# Designing a minibinder for Tim13

The target is mitochondrial import inner membrane translocase subunit Tim13.

Target sequence: MSDSTSETVKKAIIKQVLIESQSANARTLMEKIGENCFTSCVPKPGSSLSNSEKTCVTQCTEKYMAAWNVVNTTYLRRIQQEMGNQ

Starting binder: MSEEEKKIDKSEFNFFVAMMGDVLKEVIKKNAKNPYRAKVMIHIADVMIEVFKKKLEETDDEDKKEGFEYVIKELEKVKKELQ

A model of the two together, with the target as the first chain:
């Protein structure tokens, strides 16, 4: 009788942690993208972004987000195998 | 089905990254002090929001939907703080 209720509470706590983790992950990703795409697309600081700079930053951001997802998935899997499985 | 197989869940990955993200919050605050960098970060946030909105429309997984919605809200808050 208690296992079903305990599992439900556990899932709710994990969901809450997931939501908070995704928020911090997005801020970290945003900063990484900013540093990498600044160097590539905006070498001369100005008062505003030109249309060509905006396009470059957009494409850079989209490509970096795709690469970031692949790297993070691979990295986490390796860490978990080293820490939890072996 | 063992408990260890559930350890590889992508939600656990996001928790690990969040711990590192707390350390990097100060870097975000430094960018807010520079108006030019703040404008670029606002544009980056807009692009990220668009990507996450697409992912939100493409998934049927309720946990992923809630995660994407939360991330979008947080990115909008970051934009507001940088303005």
């Amino acid at each position: 009788m208690s296992d079903s209720t305990s599992e439900t509470v556990k899932k709710a706590i994990i969901k809450q942690v997931l939501i908070e983790s995704q928020s911090a992950n997005a801020r970290t990703l945003m900063e990484k993208i900013g540093e990498n795409c600044f160097t590539s697309c905006v070498p001369k600081p100005g008062s505003s972004l030109s249309n060509s700079e905006k396009t470059c930053v957009t494409q850079c951001t989209e490509k970096y987000m795709a690469a970031w997802n692949v790297v993070n998935t691979t990295y986490l899997r390796r860490i978990q195998q080293e820490m939890g499985n072996q | 089905m063992s408990e260890e197989e559930k350890k590889i869940d992508k939600s656990e990955f996001n928790f690990f990254v969040a711990m590192m993200g707390d350390v990097l919050k100060e870097v975000i605050k430094k960018n807010a002090k520079n108006p030019y960098r703040a404008k670029v970060m606002i544009h980056i946030a807009d692009v990220m929001i668009e990507v996450f909105k697409k992912k939100l429309e493409e998934t049927d997984d309720e946990d992923k939907k809630e995660g994407f919605e939360y991330v979008i809200k947080e990115l909008e808050k970051v934009k507001k703080e940088l303005q």

All structures and outcomes here come from computation, and none has been measured.

## Binder helices 2 and 3

What does V47T do in helix 3 of the starting binder, which has no reliable pose from which to read contacts?

The modelled interaction stays about the same, and the start remains the working design. Swapping a methyl for a hydroxyl still leaves the binder without a dependable placement.

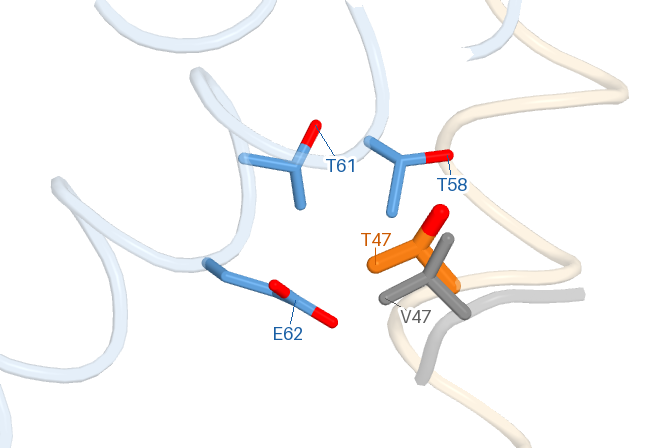
V47T near target Thr58, Thr61 and Glu62, with the old binder laid onto the new pose (old side chain gray, new orange, target residues blue). The close-ups each come from a single predicted structure, whose polar contacts are dashed; some don't hold up in repeat predictions, and the text doesn't count them.

Still without contacts to go on, how does F15I+F16Q+M20Q in helix 2 fare?

The modelled interaction gets stronger, and this becomes the working design. A pose emerges in which binder Gln20 grazes target Ala24, while binder Ile15 and Gln16 find no lasting partner. Such sparse contacts do not explain the gain.

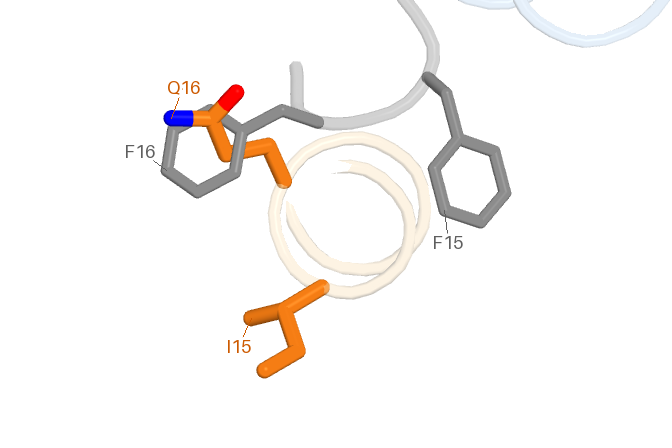
F15I+F16Q, with the old binder laid onto the new pose and no target residue near enough to draw.

Binder Gly21 and Lys64 brush target Arg27 and Thr73 respectively, and binder Val47 rests on target Thr58 and Thr61. What follows from G21D+V47M+K64S?

A much weaker modelled interaction results, and the variant is dropped. It can no longer be placed reliably. Methionine may crowd the threonines, but any of the three mutations could be responsible.

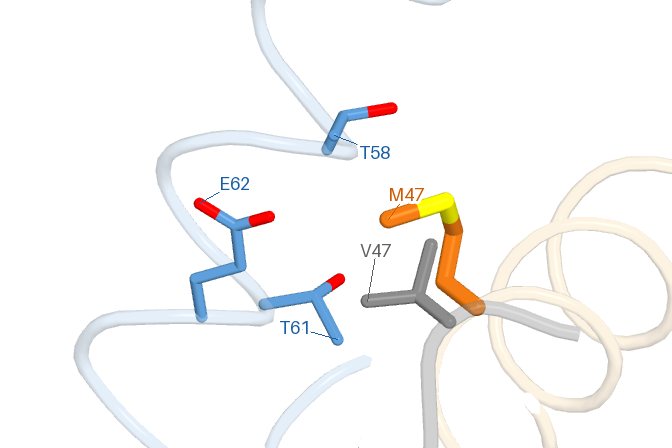
V47M beside target Thr58, Thr61 and Glu62.

## Helices 1 to 3 and the target loop

Binder Asp9 in helix 1 has no regular partner, while Tyr36 in helix 3 lies against target Phe38 and loop residues Pro45 and Gly46. What does D9M+Y36A do?

It makes the modelled interaction much stronger and is carried forward. Binder Met9 meets target Gln80 and Met83, and binder Ala36 keeps only target Pro45. The pose shifts: binder Glu12 forms a salt bridge with target Lys15, binder Phe13 reaches target Leu76, and binder Gln20 hydrogen-bonds to target Trp68. Less bulk at the loop and a nonpolar side chain on helix 1 may together let the binder reseat.

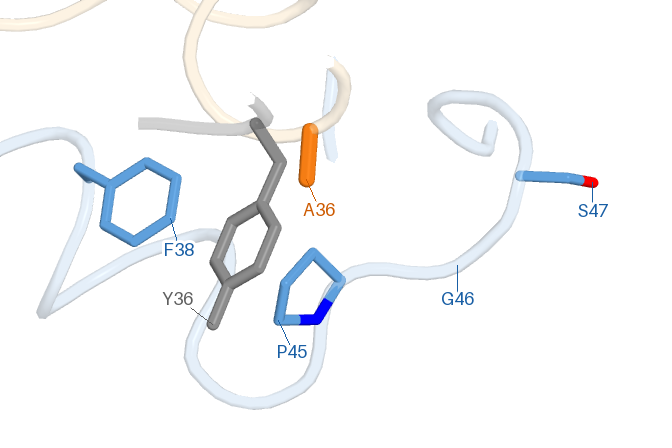
Y36A beside target Phe38, Pro45, Gly46 and Ser47.

In helix 2, binder Phe13 touches target Leu76, binder Val23 and Leu24 share target Met30, and Val23 also meets target Arg27. How does F13I+V23M+L24V turn out?

The modelled interaction weakens sharply, so the working design stands. In a shifted pose, binder Ile13 meets target Val17, binder Met23 skims target Thr28, and binder Val24 lies on target Arg27. The salt bridge and hydrogen bond just gained disappear. All three positions remain hydrophobic, which suggests that shape matters here.

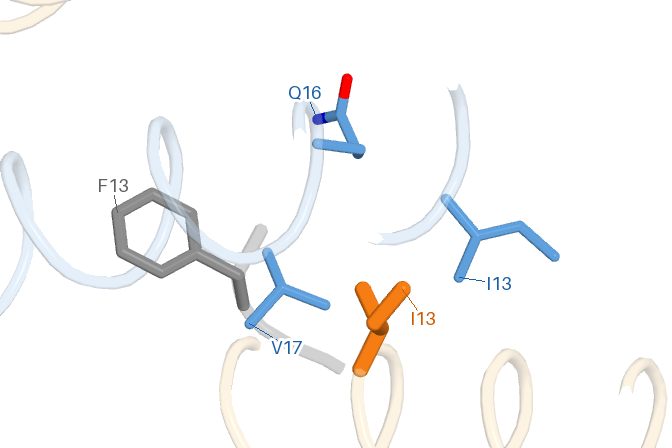
F13I near target Ile13, Gln16 and Val17, with the old binder laid onto the new pose.

Binder Glu12 pairs with target Lys15, while binder Arg37 and Val51 contact target Phe38 and Met65 respectively. What comes of E12Q+R37M+V51L?

This variant is set aside with a much weaker modelled interaction. Binder Met37 and Leu51 keep the same partners, but Gln12 only brushes target Lys15 and Ile19. A neutral amide cannot form the salt bridge, a plausible cause, though E12Q is not tested alone.

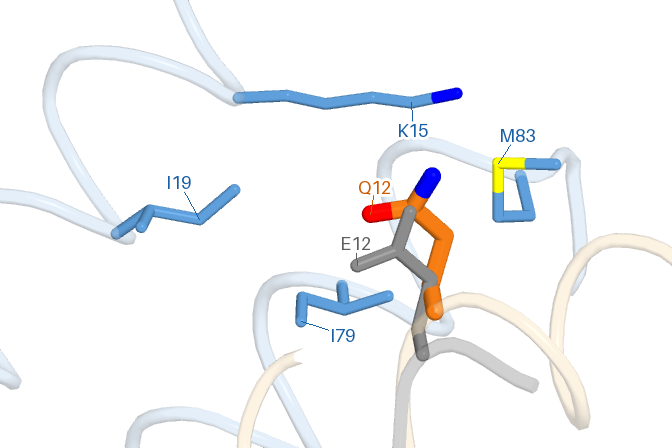
E12Q among target Lys15, Ile19, Ile79 and Met83.

What happens with M9N+Q16L, given that binder Met9 lies against target Gln80 and Met83, and binder Gln16 against target Leu76?

The modelled interaction gets weaker, and neither mutation is kept. Binder Asn9 scarcely reaches target Gln80, while binder Leu16 touches target Gln22 and Leu76. Despite some new packing elsewhere, the polar links to target Lys15 and Trp68 vanish. Their loss, along with asparagine's shorter reach, may outweigh the additions.

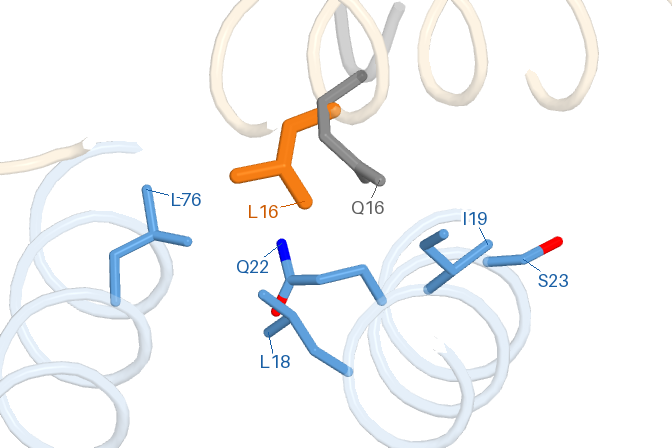
Q16L among target Leu18, Ile19, Gln22, Ser23 and Leu76.

M9K+V23L+V47N replaces that same methionine, plus binder Val23 on target Arg27 and Met30 and binder Val47 on target Thr58 and Thr61. What is the effect?

The modelled interaction becomes far weaker, and the variant is discarded. No trustworthy pose remains. Putting a charge and an amide at packing positions may be costly, but there are no contacts to confirm it.

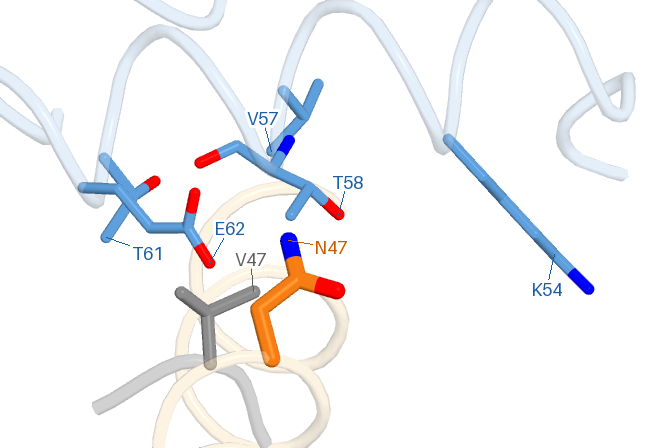
V47N laid onto the earlier design's pose, near target Lys54, Val57, Thr58, Thr61 and Glu62.

## Helices 3 and 4 and their neighbours

Binder Phe52 in helix 3 sits against target Met65 and Trp68. What does adding a hydroxyl through F52Y do?

The modelled interaction strengthens, and Tyr52 joins the working design. It touches only target Met65, but binder Gln16 now hydrogen-bonds to target Gln22, and binder Met19 meets target Gln22 and Ser23. The benefit seems indirect, perhaps through a small adjustment of helix 2.

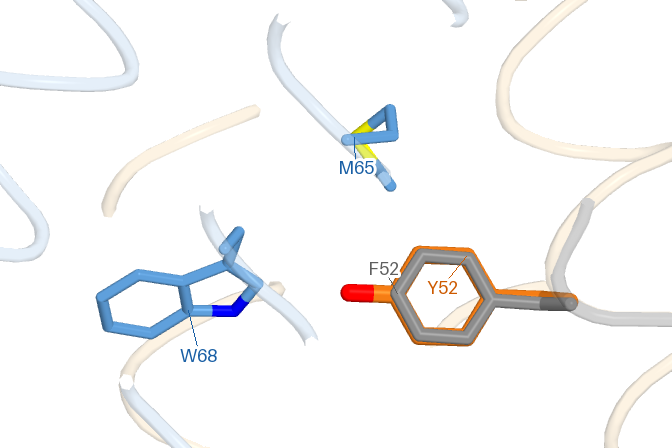
F52Y beside target Met65 and Trp68.

Binder His43 nestles against target Leu49, Lys54 and Val57, hydrogen-bonding to target Thr58 and the Lys54 backbone. Binder Phe13 touches target Leu76, and binder Val27 target Met30 and Glu31. How does F13M+V27P+H43N fare?

The modelled interaction is much weaker, and the working design is unchanged. The pose moves, leaving binder Met13, Pro27 and Asn43 on target Leu76, Met30 and Val57 respectively. Asparagine makes neither of histidine's hydrogen bonds, and proline may distort helix 2. Either could contribute.

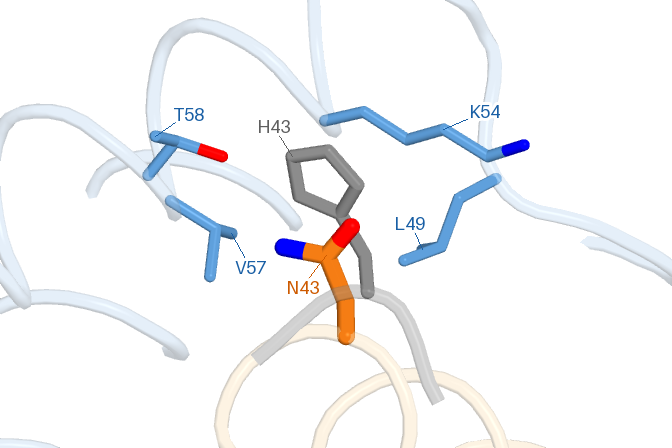
H43N beside target Leu49, Lys54, Val57 and Thr58.

Binder Phe68 in helix 4 makes no persistent contact with the target. What about F68Y?

It weakens the modelled interaction and is left behind. Binder Tyr68 has no steady partner either. Binder Leu24 gains contact with target Trp68, but binder Gln16 and Gln20 lose their hydrogen bonds. The hydroxyl may disturb the binder's own packing and so affect helix 2.

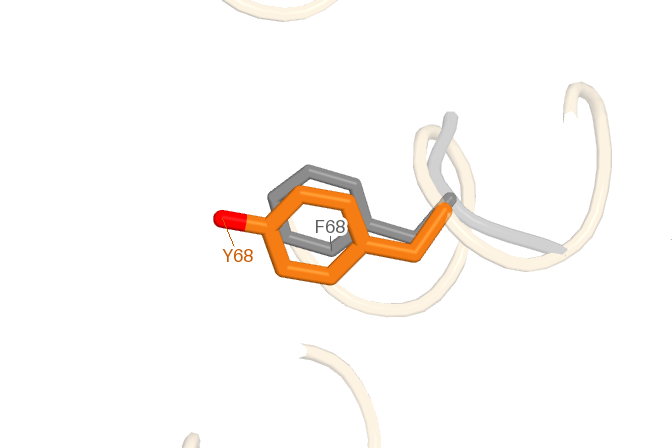
F68Y, with no target residue near enough to draw.

Binder His43 both packs and hydrogen-bonds around target Lys54 and Thr58. What does H43Y alone change?

The modelled interaction gets weaker, so histidine stays. Binder Tyr43 preserves the packing and the bond to target Thr58, but loses the bond to the target Lys54 backbone. Binder Gln16 also parts from target Gln22. Histidine's compact ring, with two nitrogens, probably satisfies this site in a way that neither tyrosine nor asparagine matches.

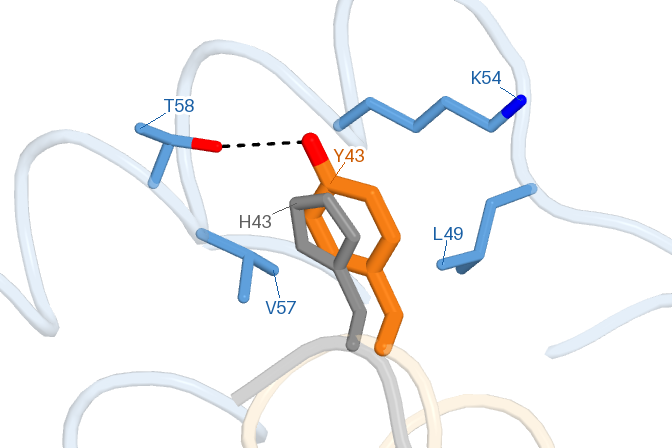
H43Y beside target Leu49, Lys54, Val57 and Thr58.

## The middle of helix 2 and the ends of helix 3

Binder Gln16 hydrogen-bonds to target Gln22 and touches target Tyr75. Binder Lys39 lies along target Ser47 and Ser48, bonding to the Ser47 backbone. Where does Q16L+K39T lead?

It leads to a far weaker modelled interaction and is not kept. The binder shifts, with its Leu16 unpartnered and its Thr39 on target Leu49. Leucine's side chain cannot hydrogen-bond and threonine lacks lysine's reach, so two separate anchors may be lost together.

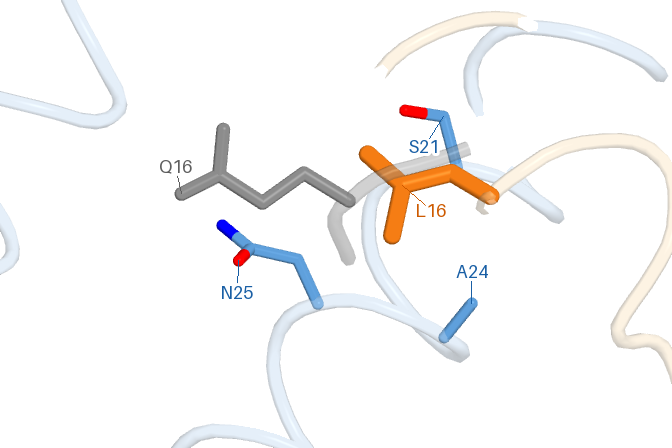
Q16L near target Ser21, Ala24 and Asn25, with the old binder laid onto the new pose.

What if E5L+Q16W replaces the same glutamine along with binder Glu5, which grazes target Met83 and Gly84 from helix 1?

The modelled interaction weakens, and the working design holds. Binder Leu5 has no stable contact, while Trp16 spreads over target Gln22, Trp68, Asn72 and Leu76. That broad packing apparently fails to repay the lost hydrogen bond to target Gln22 and salt bridge to target Lys15.

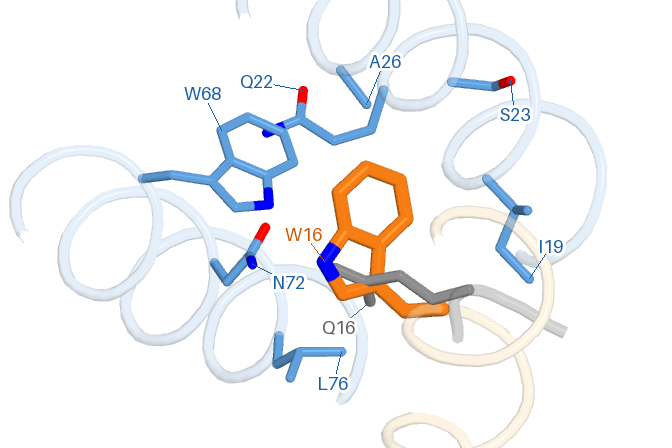
Q16W among target residues including Gln22, Trp68, Asn72 and Leu76.

Binder Val51 rests on target Met65, and binder Leu75 in helix 4 has no consistent target partner. What results from V51I+L75F?

A much stronger modelled interaction makes this the working design. Binder Ile51 stays on target Met65, and binder Phe75 remains unpartnered. Binder Gln20 gains target Met65 but loses its hydrogen bond to target Trp68, binder Leu24 reaches target Ile33, and binder Tyr52 leaves target Met65. The larger side chains may improve packing at the interface and within the binder, though their effects cannot be separated.

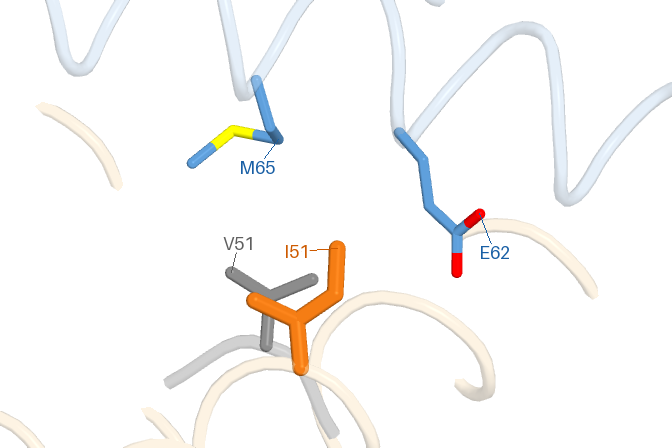
V51I beside target Glu62 and Met65.

Binder Gln20 now sits among target Met30, Met65 and Trp68, and binder Lys39 runs along target Ser47, Ser48 and Leu49. How does Q20H+K39A compare?

The modelled interaction gets much weaker, and both mutations are dropped. Binder His20 holds no steady contact, Ala39 retains only target Leu49, and binder Leu24 loses target Ile33. A rigid ring may fit poorly where glutamine can flex, and alanine is probably too short to cover the loop.

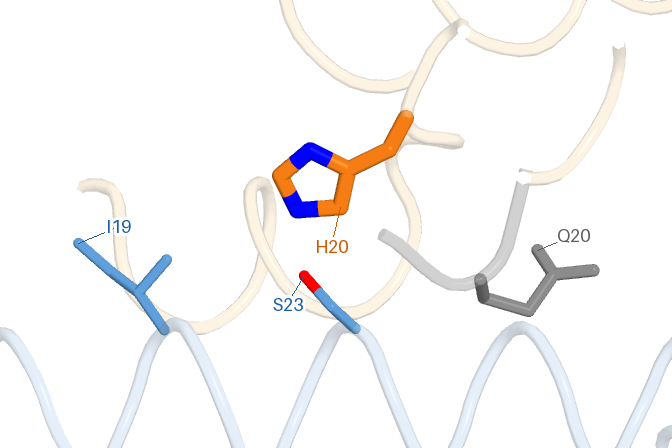
Q20H near target Ile19 and Ser23, with the old binder laid onto the new pose.

Q20R+V27T+A36Y alters that same glutamine, binder Val27 on target Met30 and Glu31, and binder Ala36 on target Pro45. What happens?

The modelled interaction weakens greatly, and the variant is rejected. Binder Arg20 and Thr27 merely brush target Ala24 and Glu31 respectively, while binder Tyr36 covers target Phe38 and Pro45 through Ser47. The pose shifts, and hydrogen bonds to target Gln22 and Tyr75 break. Contacts seen before D9M+Y36A return, including binder Met41 on target Met30, suggesting that tyrosine may favor the earlier placement.

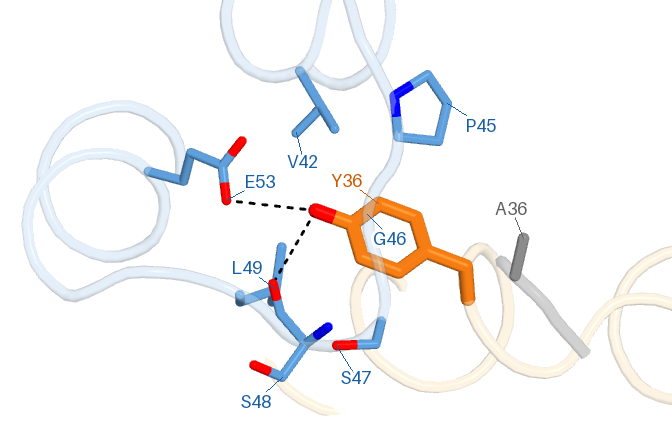
A36Y near target Val42 and Pro45 through Leu49, with the old binder laid onto the new pose.

## The whole interface

The best design carries D9M+F15I+F16Q+M20Q+Y36A+V51I+F52Y+L75F. Its modelled interaction is much stronger than the start's, and its interface is confidently predicted.

Final sequence: MSEEEKKIMKSEFNIQVAMQGDVLKEVIKKNAKNPARAKVMIHIADVMIEIYKKKLEETDDEDKKEGFEYVIKEFEKVKKELQ

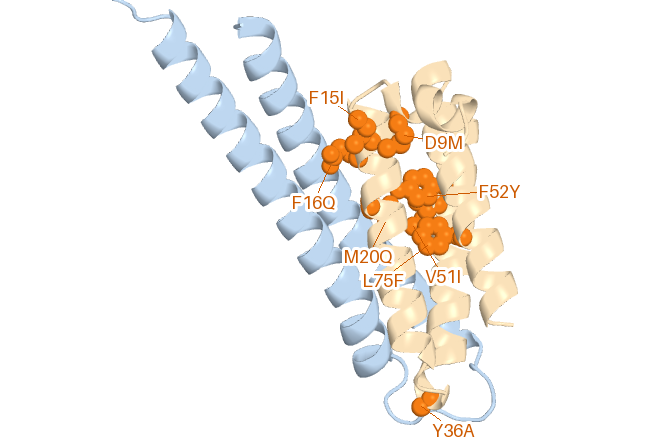
The final complex, with the target pale blue, the binder pale orange and side chains that differ from the start as orange spheres.

The predictions favor an interface carried by binder helices 2 and 3. On helix 2, they favor polar Glu12 and Gln16, which hydrogen-bond to target Tyr75 and Gln22 respectively, and a flexible Gln20 among target Met30, Met65 and Trp68. Nonpolar binder Met19, Val23, Leu24 and Val27 line the target helix around Met30, beside a salt bridge from binder Glu26 to target Arg27.

On helix 3, they favor a small Ala36 and a long Lys39 against the target loop, and His43 for its bonds to target Lys54 and Thr58. Binder Arg37 pairs with target Glu35, while hydrophobic binder Val40, Ile44, Val47, Met48 and Ile51 follow the target helix from Val57 to Met65. Binder Tyr52, Phe68 and possibly Phe75 appear to help indirectly.

The predictions disfavor tyrosine at binder positions 43 and 68. With less certainty, because these mutations come in groups, they also argue against removing the charge at binder position 12, replacing the glutamines at 16 and 20, adding bulk at 36, or putting proline in helix 2.